Biochemist: The target is an ATPase from Alphaproteobacteria, and the sequence may be just one of its domains. The binder is a 91-residue helical minibinder. No bench test stands behind any of this: the structures, and every effect on binding, are model predictions.
Target sequence: MLCANSALAGVQTASASQIALAFDVELAGPPSDAWKHVVDVAAWWSSEHTYSGQAKNLSLDVRPGGCWCESWAGGGVEHARVLMAIPGKALRLEGGFGPLQGMAVKATMTFTLKPAADPSKSQLHVVYLVNGTAESKLDGLAAPVDGVLSIQFGRLAALK
Starting binder sequence: MSEARRAYRRVIRLYYRLTELVDNGASREEIIRAAREYLEALKKLKEASEKDPKLRRYFEGFMFFYTHPMRNIFRRFSEELLEEFEELVRQ

Co-folded model of the target and the binder:
């Protein structure tokens, strides 16, 4: 009797002006290999959660100032911008990944990698922090955001 | 737990199930059945949110993030469901 748990992460704090989410997942391979999966965003971000409907239109330029972009014939979106990239160790991004962009909030997502207890695996920790004002009413968005990101990081964890 | 909270949790669970079916390449018929079940649950959540201001905020937040991905799924699998969903969104 095995039950599939739907969420691997959860809301850490939620108020009108701030939400914080954290996720812990195990990835295949040592950190240097897991890093290649993390930065290959088109391979794990779901197609339905893109503006174009196709994850193949996503790219990530892995360098400070680089774009996590979506580009297609109908337009383009900067989902996030790279603030820090330390291969095999850390990736920090600034961005709303879609709907949050129009809310004038500040959002950062930080991926950190380290070896798991099994040296053929890695432990990934992701933190997403969103700050706004009381008028942002972010507490009502915490669960939806957690749901979207849980799906994405579950897909990342499934890569071999 | 309240009826409203149960309605919200059901919508989330059905969405996860639907996305798993799509990701795993389930049959078109199975995906449409799951999408129908999801849409009916979403209609009930919308009705409940009209009576409960706190639930209304959660419903609005959910729709803010999930309307677009639902359009992507419905458009891909069923024009009939897409039309019903757009009607729900317009209300």
What surface does the binder cover?

Structural biologist: Mostly a helical stretch of the target from Ala134 to Arg155, plus a loop from Ser47 to Gly53, with Pro99 at one edge. The helical part offers a greasy patch, Leu141, Ala143, Pro144, Val145, Val148 and Ile151, flanked by charged Lys137, Asp139 and Arg155. The loop brings Glu48, His49, Thr50 and Tyr51. The binder answers with its helices 1 and 3, and every substitution we discuss is in the binder.

Biochemist: Take F65V. In helix 3, Phe65 sits against the target's Pro99, Leu100, Leu141, Pro144 and Val145. What happens with valine?

Structural biologist: This substitution, made alone, is predicted to boost binding, so it joins the parent sequence. Val65 keeps only Pro144 as a clear contact. The shorter list doesn't explain the gain; perhaps a smaller nonpolar side chain simply fits this greasy patch with less crowding.

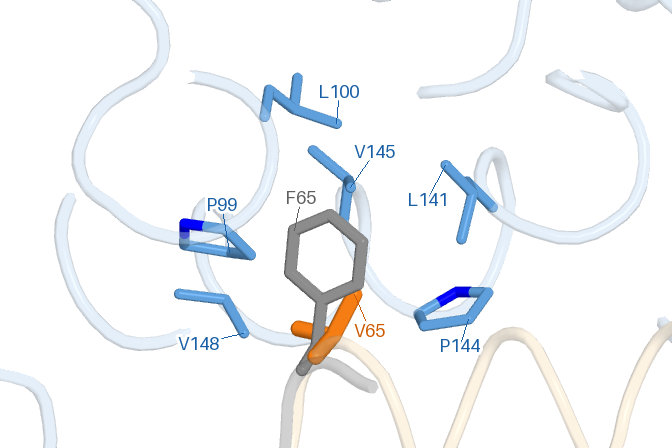
Close-up of F65V, with the old side chain in gray, the new one in orange and the target's residues, including Leu141, Pro144 and Val145, in blue. The close-ups each come from a single predicted structure, whose polar contacts are dashed; only those that persist from model to model count as bonds in the text.

Biochemist: Next, Y58S with N72G, both in helix 3. Tyr58 rests on the target's Gly140. The Asn72 side chain hydrogen-bonds to the backbone of the target's Glu48 and Thr50.

Structural biologist: Binding is predicted to diminish, and the parent sequence stays. Ser58 hardly meets Gly140, Gly72 has no steady contact, and the binder's His68 loses its hydrogen bond to the backbone of Tyr51. Glycine has no side chain to replace the amide of asparagine, a likely part of the loss, though the two substitutions can't be separated.

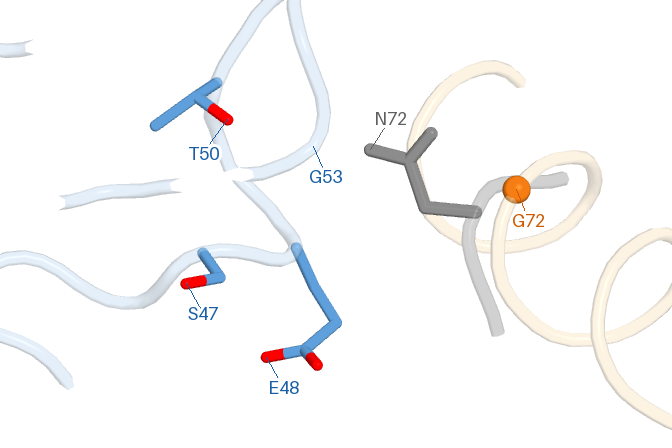
Close-up of N72G beside the target's Glu48 and Thr50.

Biochemist: What about R5K and T19S in helix 1? Arg5 has no steady contact, and Thr19 only brushes the target's Glu48 and Ile151.

Structural biologist: Little change in binding is expected, so neither is carried forward. Lys5 still touches nothing steadily, and Ser19 grazes Ile151. Both swaps keep the character of the original residue, which probably explains the quiet result.

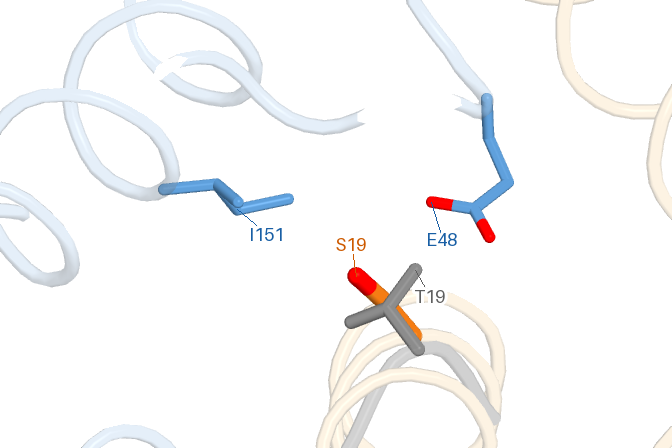
Close-up of T19S near the target's Glu48 and Ile151.

Biochemist: Now R5H, R57L and Y58N together. Arg57, in helix 3, lies along the target's Lys137 and forms a salt bridge with Asp139, while Tyr58 covers Gly140.

Structural biologist: This design is predicted to diminish binding strongly, and the parent sequence is kept. Leu57 moves onto Gly140, Asn58 makes only slight contact there, and His5 finds nothing. The whole pose shifts, and Asn72 no longer packs against Glu48. Leucine can't pair with Asp139, a plausible contributor, but the three changes are tangled together.

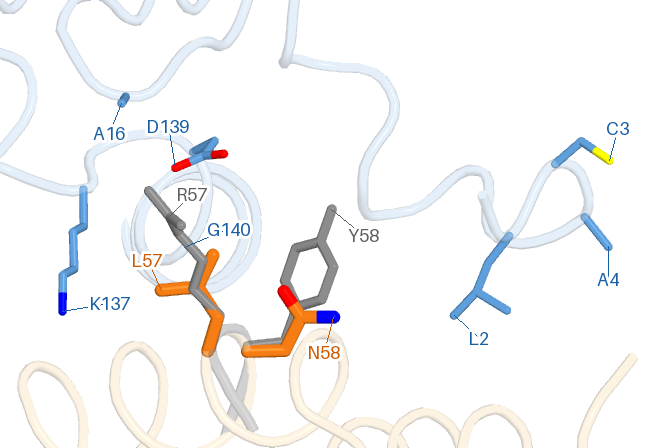
Close-up of R57L and Y58N near the target's Lys137, Asp139 and Gly140.

Biochemist: F64I comes alone. Phe64, in helix 3, touches the target's Pro99, Met103 and Leu141.

Structural biologist: Predicted binding holds about level, and the parent sequence is unchanged. Ile64 keeps Leu141 but gives up clear contact with Pro99 and Met103. The side chain remains nonpolar against a nonpolar surface, which may be enough here.

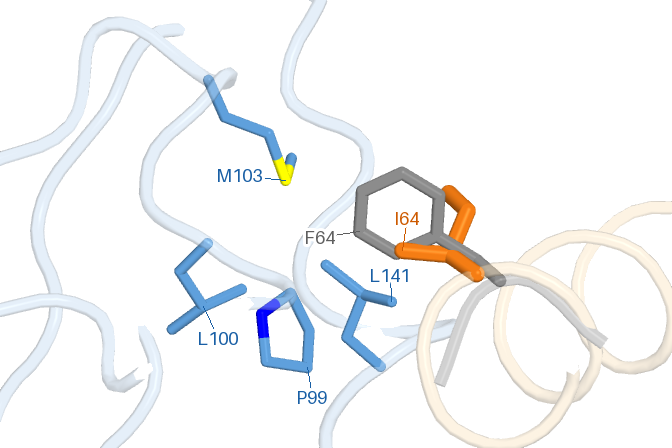
Close-up of F64I near the target's Pro99, Met103 and Leu141.

Biochemist: And M1L with R5E, at the start of the chain? Neither old residue has a steady contact.

Structural biologist: Neither do the new ones, and binding is predicted to stay much as it was. The parent sequence stands. Even reversing the charge at position 5 seems to matter little, presumably because it lies outside the working interface.

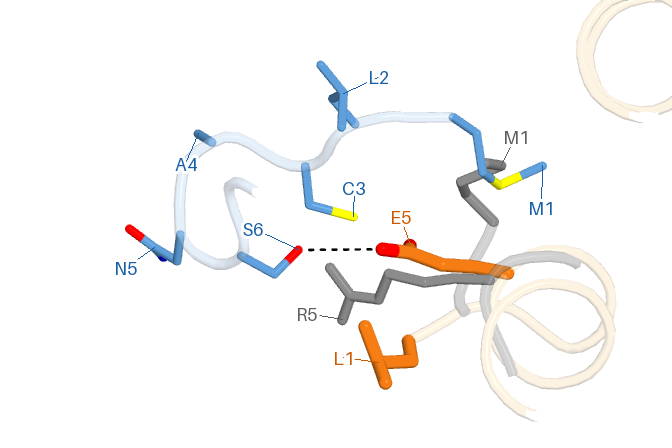
Close-up of M1L and R5E, with target residues Met1 to Ser6 drawn.

Biochemist: Consider three glutamates at once: Y15E, Y16E and P69E. Tyr15 hydrogen-bonds to the target's His49 and packs against it and Ile151; Tyr16 lies on Gly147 and Ile151; Pro69 touches Glu48 and His49.

Structural biologist: A large drop in binding is predicted, so none of the three is kept. Glu15 only grazes His49 and Ile151, Glu16 has no steady contact, and Glu69 stays beside Glu48 and His49. Tyr58 picks up Asp139, without rescuing the design. Placing acids on a greasy surface and next to the target's own Glu48 is probably costly, though the share of each is unknown.

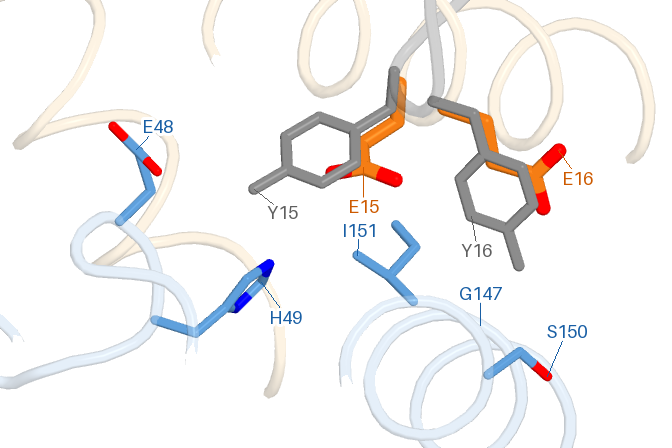
Close-up of Y15E and Y16E around the target's His49, Gly147 and Ile151.

Biochemist: Then Y16K, Y58D and H68P. Tyr16 covers Gly147 and Ile151, Tyr58 covers Gly140, and the His68 side chain hydrogen-bonds to the backbone of Thr50 and Tyr51.

Structural biologist: Surprisingly, binding is predicted to be about the same, and the parent sequence remains. All three new residues lack steady contacts, and Arg57 stops packing on Lys137. The contacts don't explain why so much can be lost at so little cost.

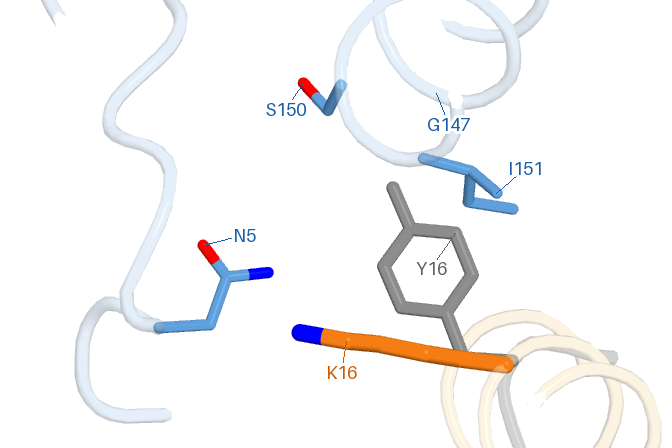
Close-up of Y16K near the target's Gly147, Ser150 and Ile151.

Biochemist: T19R is a single substitution. Thr19 barely reaches the target's Glu48 and Ile151. Does a long, positive side chain help?

Structural biologist: It is predicted to diminish binding, so threonine stays in the parent sequence. Arg19 does form a salt bridge with Glu48, but it also comes close to the target's Arg155. Repulsion between the two positive charges may outweigh the new attraction.

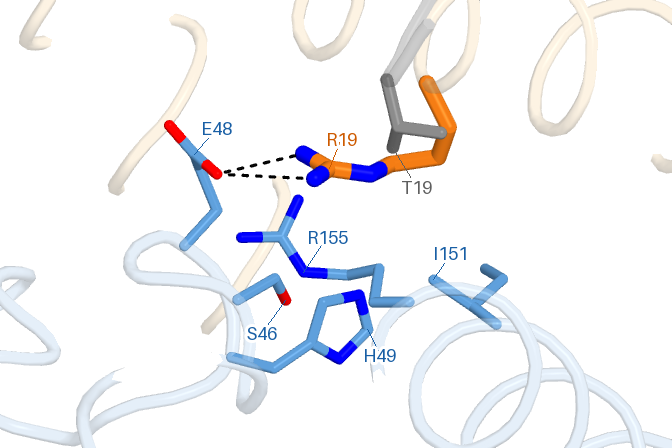
Close-up of T19R between the target's Glu48 and Arg155.

Biochemist: R5N, Y58W and I73E? Arg5 is idle, Tyr58 rests on Gly140, and Ile73, in helix 3, packs against the target's Glu48.

Structural biologist: Weaker binding is predicted, and the parent sequence is retained. Trp58 makes only light contact with Gly140, Asn5 makes none, and Glu73 now faces Glu48. Tyr15 also loses its packing on His49. Acid against acid at position 73 is a likely problem, but the larger tryptophan can't be cleared of blame.

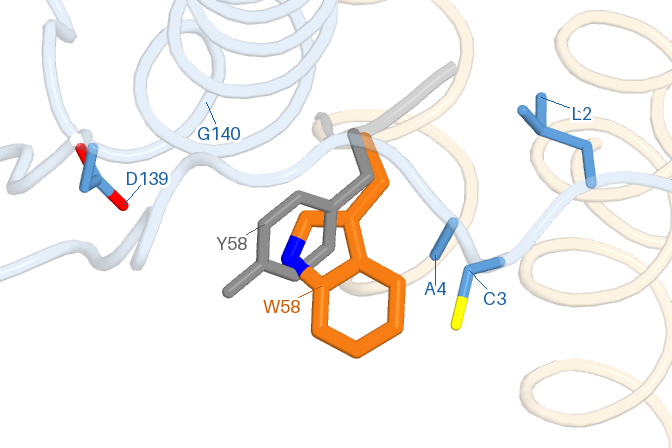
Close-up of Y58W near the target's Asp139 and Gly140.

Biochemist: Now R5E, R9L and Y15F, all in helix 1. Arg5 and Arg9 have no steady contacts; Tyr15 bonds to His49 and packs on it and Ile151.

Structural biologist: Binding is predicted to diminish, leaving the parent sequence as it is. Phe15 scarcely touches His49 or Ile151, Leu9 just meets the target's Ala4, and Glu5 touches nothing. Losing the tyrosine hydroxyl, and with it the hydrogen bond to His49, may contribute, though R9L changes too.

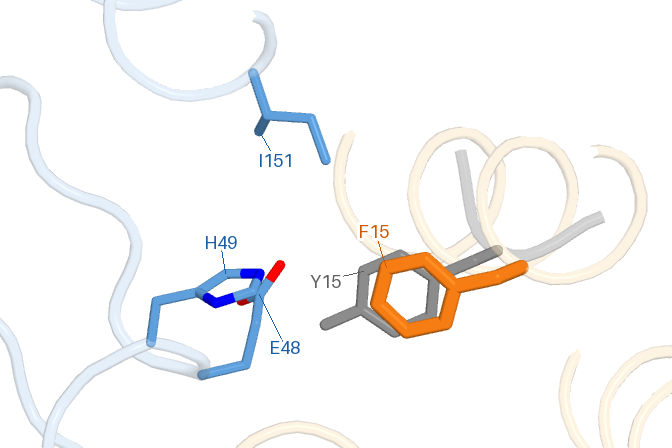
Close-up of Y15F near the target's Glu48, His49 and Ile151.

Biochemist: Back to position 64 with F64M alone. Phe64 still touches Pro99, Met103 and Leu141.

Structural biologist: Predicted binding barely moves, and phenylalanine stays in the parent sequence. Met64 keeps Leu141, while Tyr16 gains contact with the target's Ala4 and Asn5. As with isoleucine, a nonpolar side chain seems to suffice without an aromatic ring.

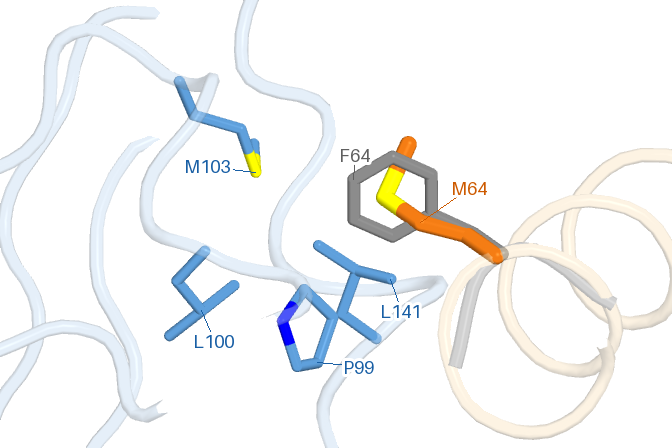
Close-up of F64M near the target's Pro99, Met103 and Leu141.

Biochemist: How about F64Y with R57K? Arg57 packs on Lys137 and pairs with Asp139, and Phe64 has the same three neighbours.

Structural biologist: Again, no real change in binding is predicted, and the parent sequence stands. Tyr64 keeps all three neighbours and adds a hydrogen bond to the backbone of Pro99. Lys57 keeps the salt bridge with Asp139 and moves onto Gly140. Keeping a positive charge at 57 may be what matters there.

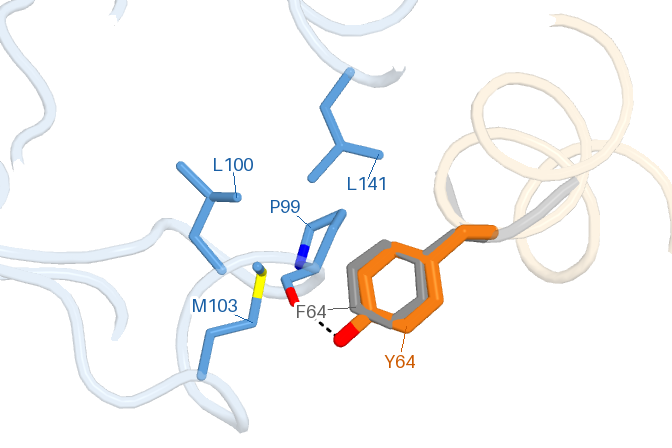
Close-up of F64Y near the target's Pro99, Met103 and Leu141.

Biochemist: R57D, G61M and P69H, all in helix 3. Arg57 has its salt bridge with Asp139, Gly61 lightly meets Gly140, Leu141 and Pro144, and Pro69 touches Glu48 and His49.

Structural biologist: A severe loss of binding is predicted, and the parent sequence is kept. Asp57 now pairs with Lys137, Met61 spreads over Lys137, Gly140 and Leu141, and His69 keeps its neighbours. Elsewhere, Phe64 loses Leu141, and Tyr66 loses His49 and a hydrogen bond to the backbone of Val148. An acid at 57 next to the target's Asp139 is one suspect; a bulky residue replacing glycine is another.

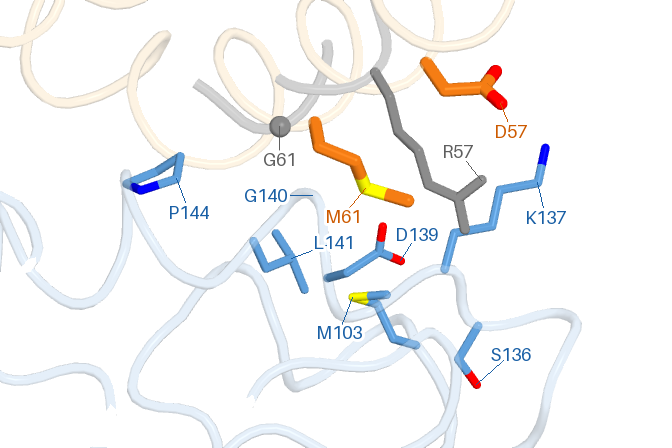
Close-up of R57D and G61M around the target's Lys137, Asp139 and Leu141.

Biochemist: Y8F, Y15M and Y66L remove three hydroxyls. Tyr8 grazes Ala143 and Pro144, Tyr15 has its His49 and Ile151 contacts, and Tyr66 packs on His49, Pro144 and Val148 and hydrogen-bonds to the backbone of the last two.

Structural biologist: Yet binding is predicted to stay roughly level, so the parent sequence doesn't change. Phe8 packs on Ala143, Met15 shifts to Gly147, and Leu66 keeps only Pro144. Nonpolar contact may offset the lost hydrogen bonds, but the combination hides any individual gain or cost.

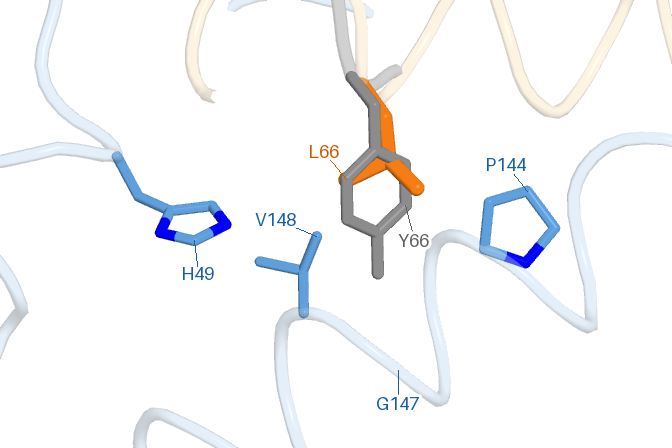
Close-up of Y66L near the target's His49, Pro144 and Val148.

Biochemist: Y66Q and H68L next. Tyr66 has those same contacts, and His68 packs on Tyr51 and hydrogen-bonds to the backbone of Thr50 and Tyr51.

Structural biologist: Together they are predicted to boost binding, and both enter the parent sequence. Gln66 keeps Pro144, including a hydrogen bond to its backbone. Leu68 trades hydrogen bonds for packing on Thr50 and Tyr51. Tyr15, Tyr16 and Tyr58 gain contacts with Gly147, Ser150 and Asp139. Leucine's nonpolar contact with the loop may help, but the pair can't be split.

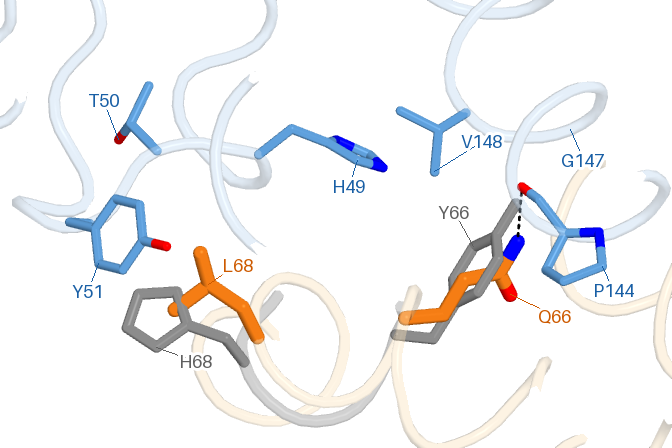
Close-up of Y66Q and H68L near the target's Thr50, Tyr51 and Pro144.

Biochemist: On that background, T19N, F62I and F64I. Thr19 packs on Ile151, Phe62 on Pro144, and Phe64 on Pro99, Met103 and Leu141.

Structural biologist: Another boost in binding is predicted, and all three are carried forward. Asn19 keeps Ile151, Ile62 touches Gly140 and Pro144 lightly, and Ile64 holds Pro99 and Leu141. The binder's Ile12 gains Ala143 and Pro144, while Gln66 loses its Pro144 contacts. Better nonpolar packing around Ile12 is a possible reason; no single substitution earns the credit.

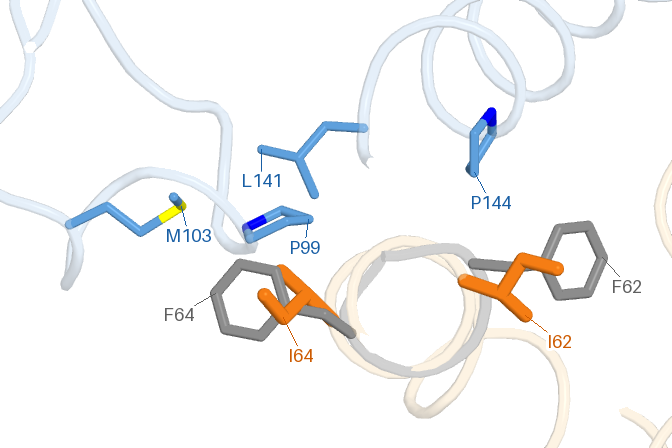
Close-up of F62I and F64I near the target's Pro99, Leu141 and Pro144.

Biochemist: And Y16K with F77Y? Tyr16 packs on Ser150 and Ile151, and Phe77 has no steady contact.

Structural biologist: Binding is predicted to be essentially unchanged, so neither is adopted. Lys16 swaps its packing for a salt bridge with the target's Asp146, and Tyr77 still touches nothing. A charge attraction may compensate for the lost nonpolar contact.

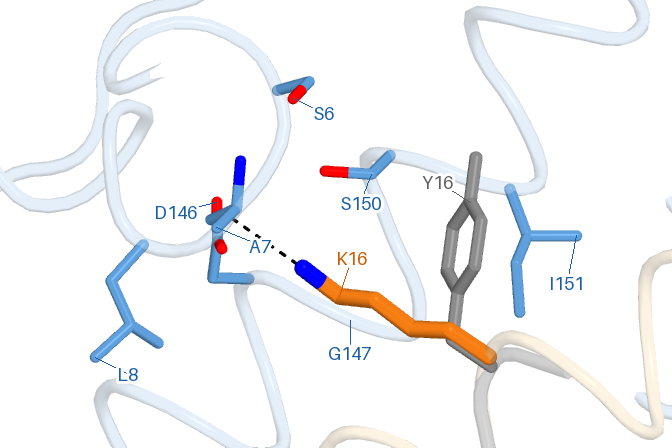
Close-up of Y16K near the target's Asp146, Ser150 and Ile151.

Biochemist: Which sequence is the overall best?

Structural biologist: The parent sequence carrying T19N, F62I, F64I, F65V, Y66Q and H68L. It is predicted to bind far better than the start.
Best binder sequence: MSEARRAYRRVIRLYYRLNELVDNGASREEIIRAAREYLEALKKLKEASEKDPKLRRYFEGIMIVQTLPMRNIFRRFSEELLEEFEELVRQ

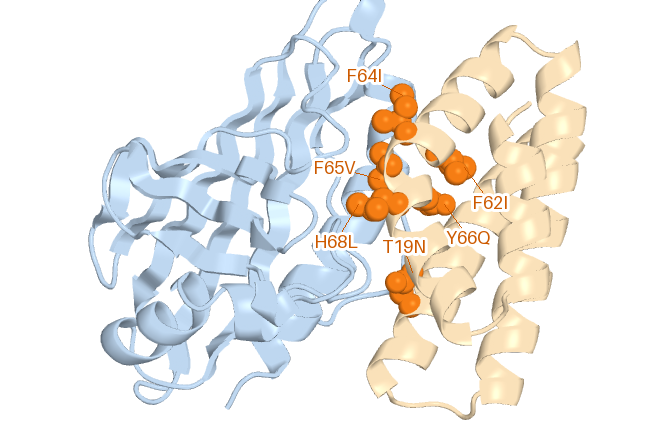
The whole complex, with the target in pale blue, the binder in pale orange and the side chains that differ from the start as orange spheres.

Biochemist: So what does this target want from a binder?

Structural biologist: The predictions favor a nonpolar core in helix 3: valine at 65, which is the clearest lesson because it was tested alone, and isoleucine at 64, where methionine and phenylalanine also serve. Leucine at 68 suits the Thr50 and Tyr51 loop, though it arrives with Y66Q. Position 66 doesn't appear to need an aromatic residue.

Biochemist: And the polar positions?

Structural biologist: They favor a positive residue at 57 facing Asp139, and asparagine at 72 reaching the loop backbone, both with some doubt because the losses there came in combinations. Position 19 suits a small polar residue; arginine there is predicted to hurt. Asp23 pairs with Arg155 and Arg76 with Glu48 in the best model, but neither is varied. Tyr15 looks useful, not strictly essential, and 16 accepts tyrosine or lysine. Evidence at 58 is mixed.

Biochemist: What should a designer avoid?

Structural biologist: Above all, new acids near Glu48, as at 69 or 73, and an acid at 57 near Asp139. Those warnings come from combined substitutions, so they are cautions, not proofs. Changes at positions 1 and 5 offer little, since neither makes steady contact.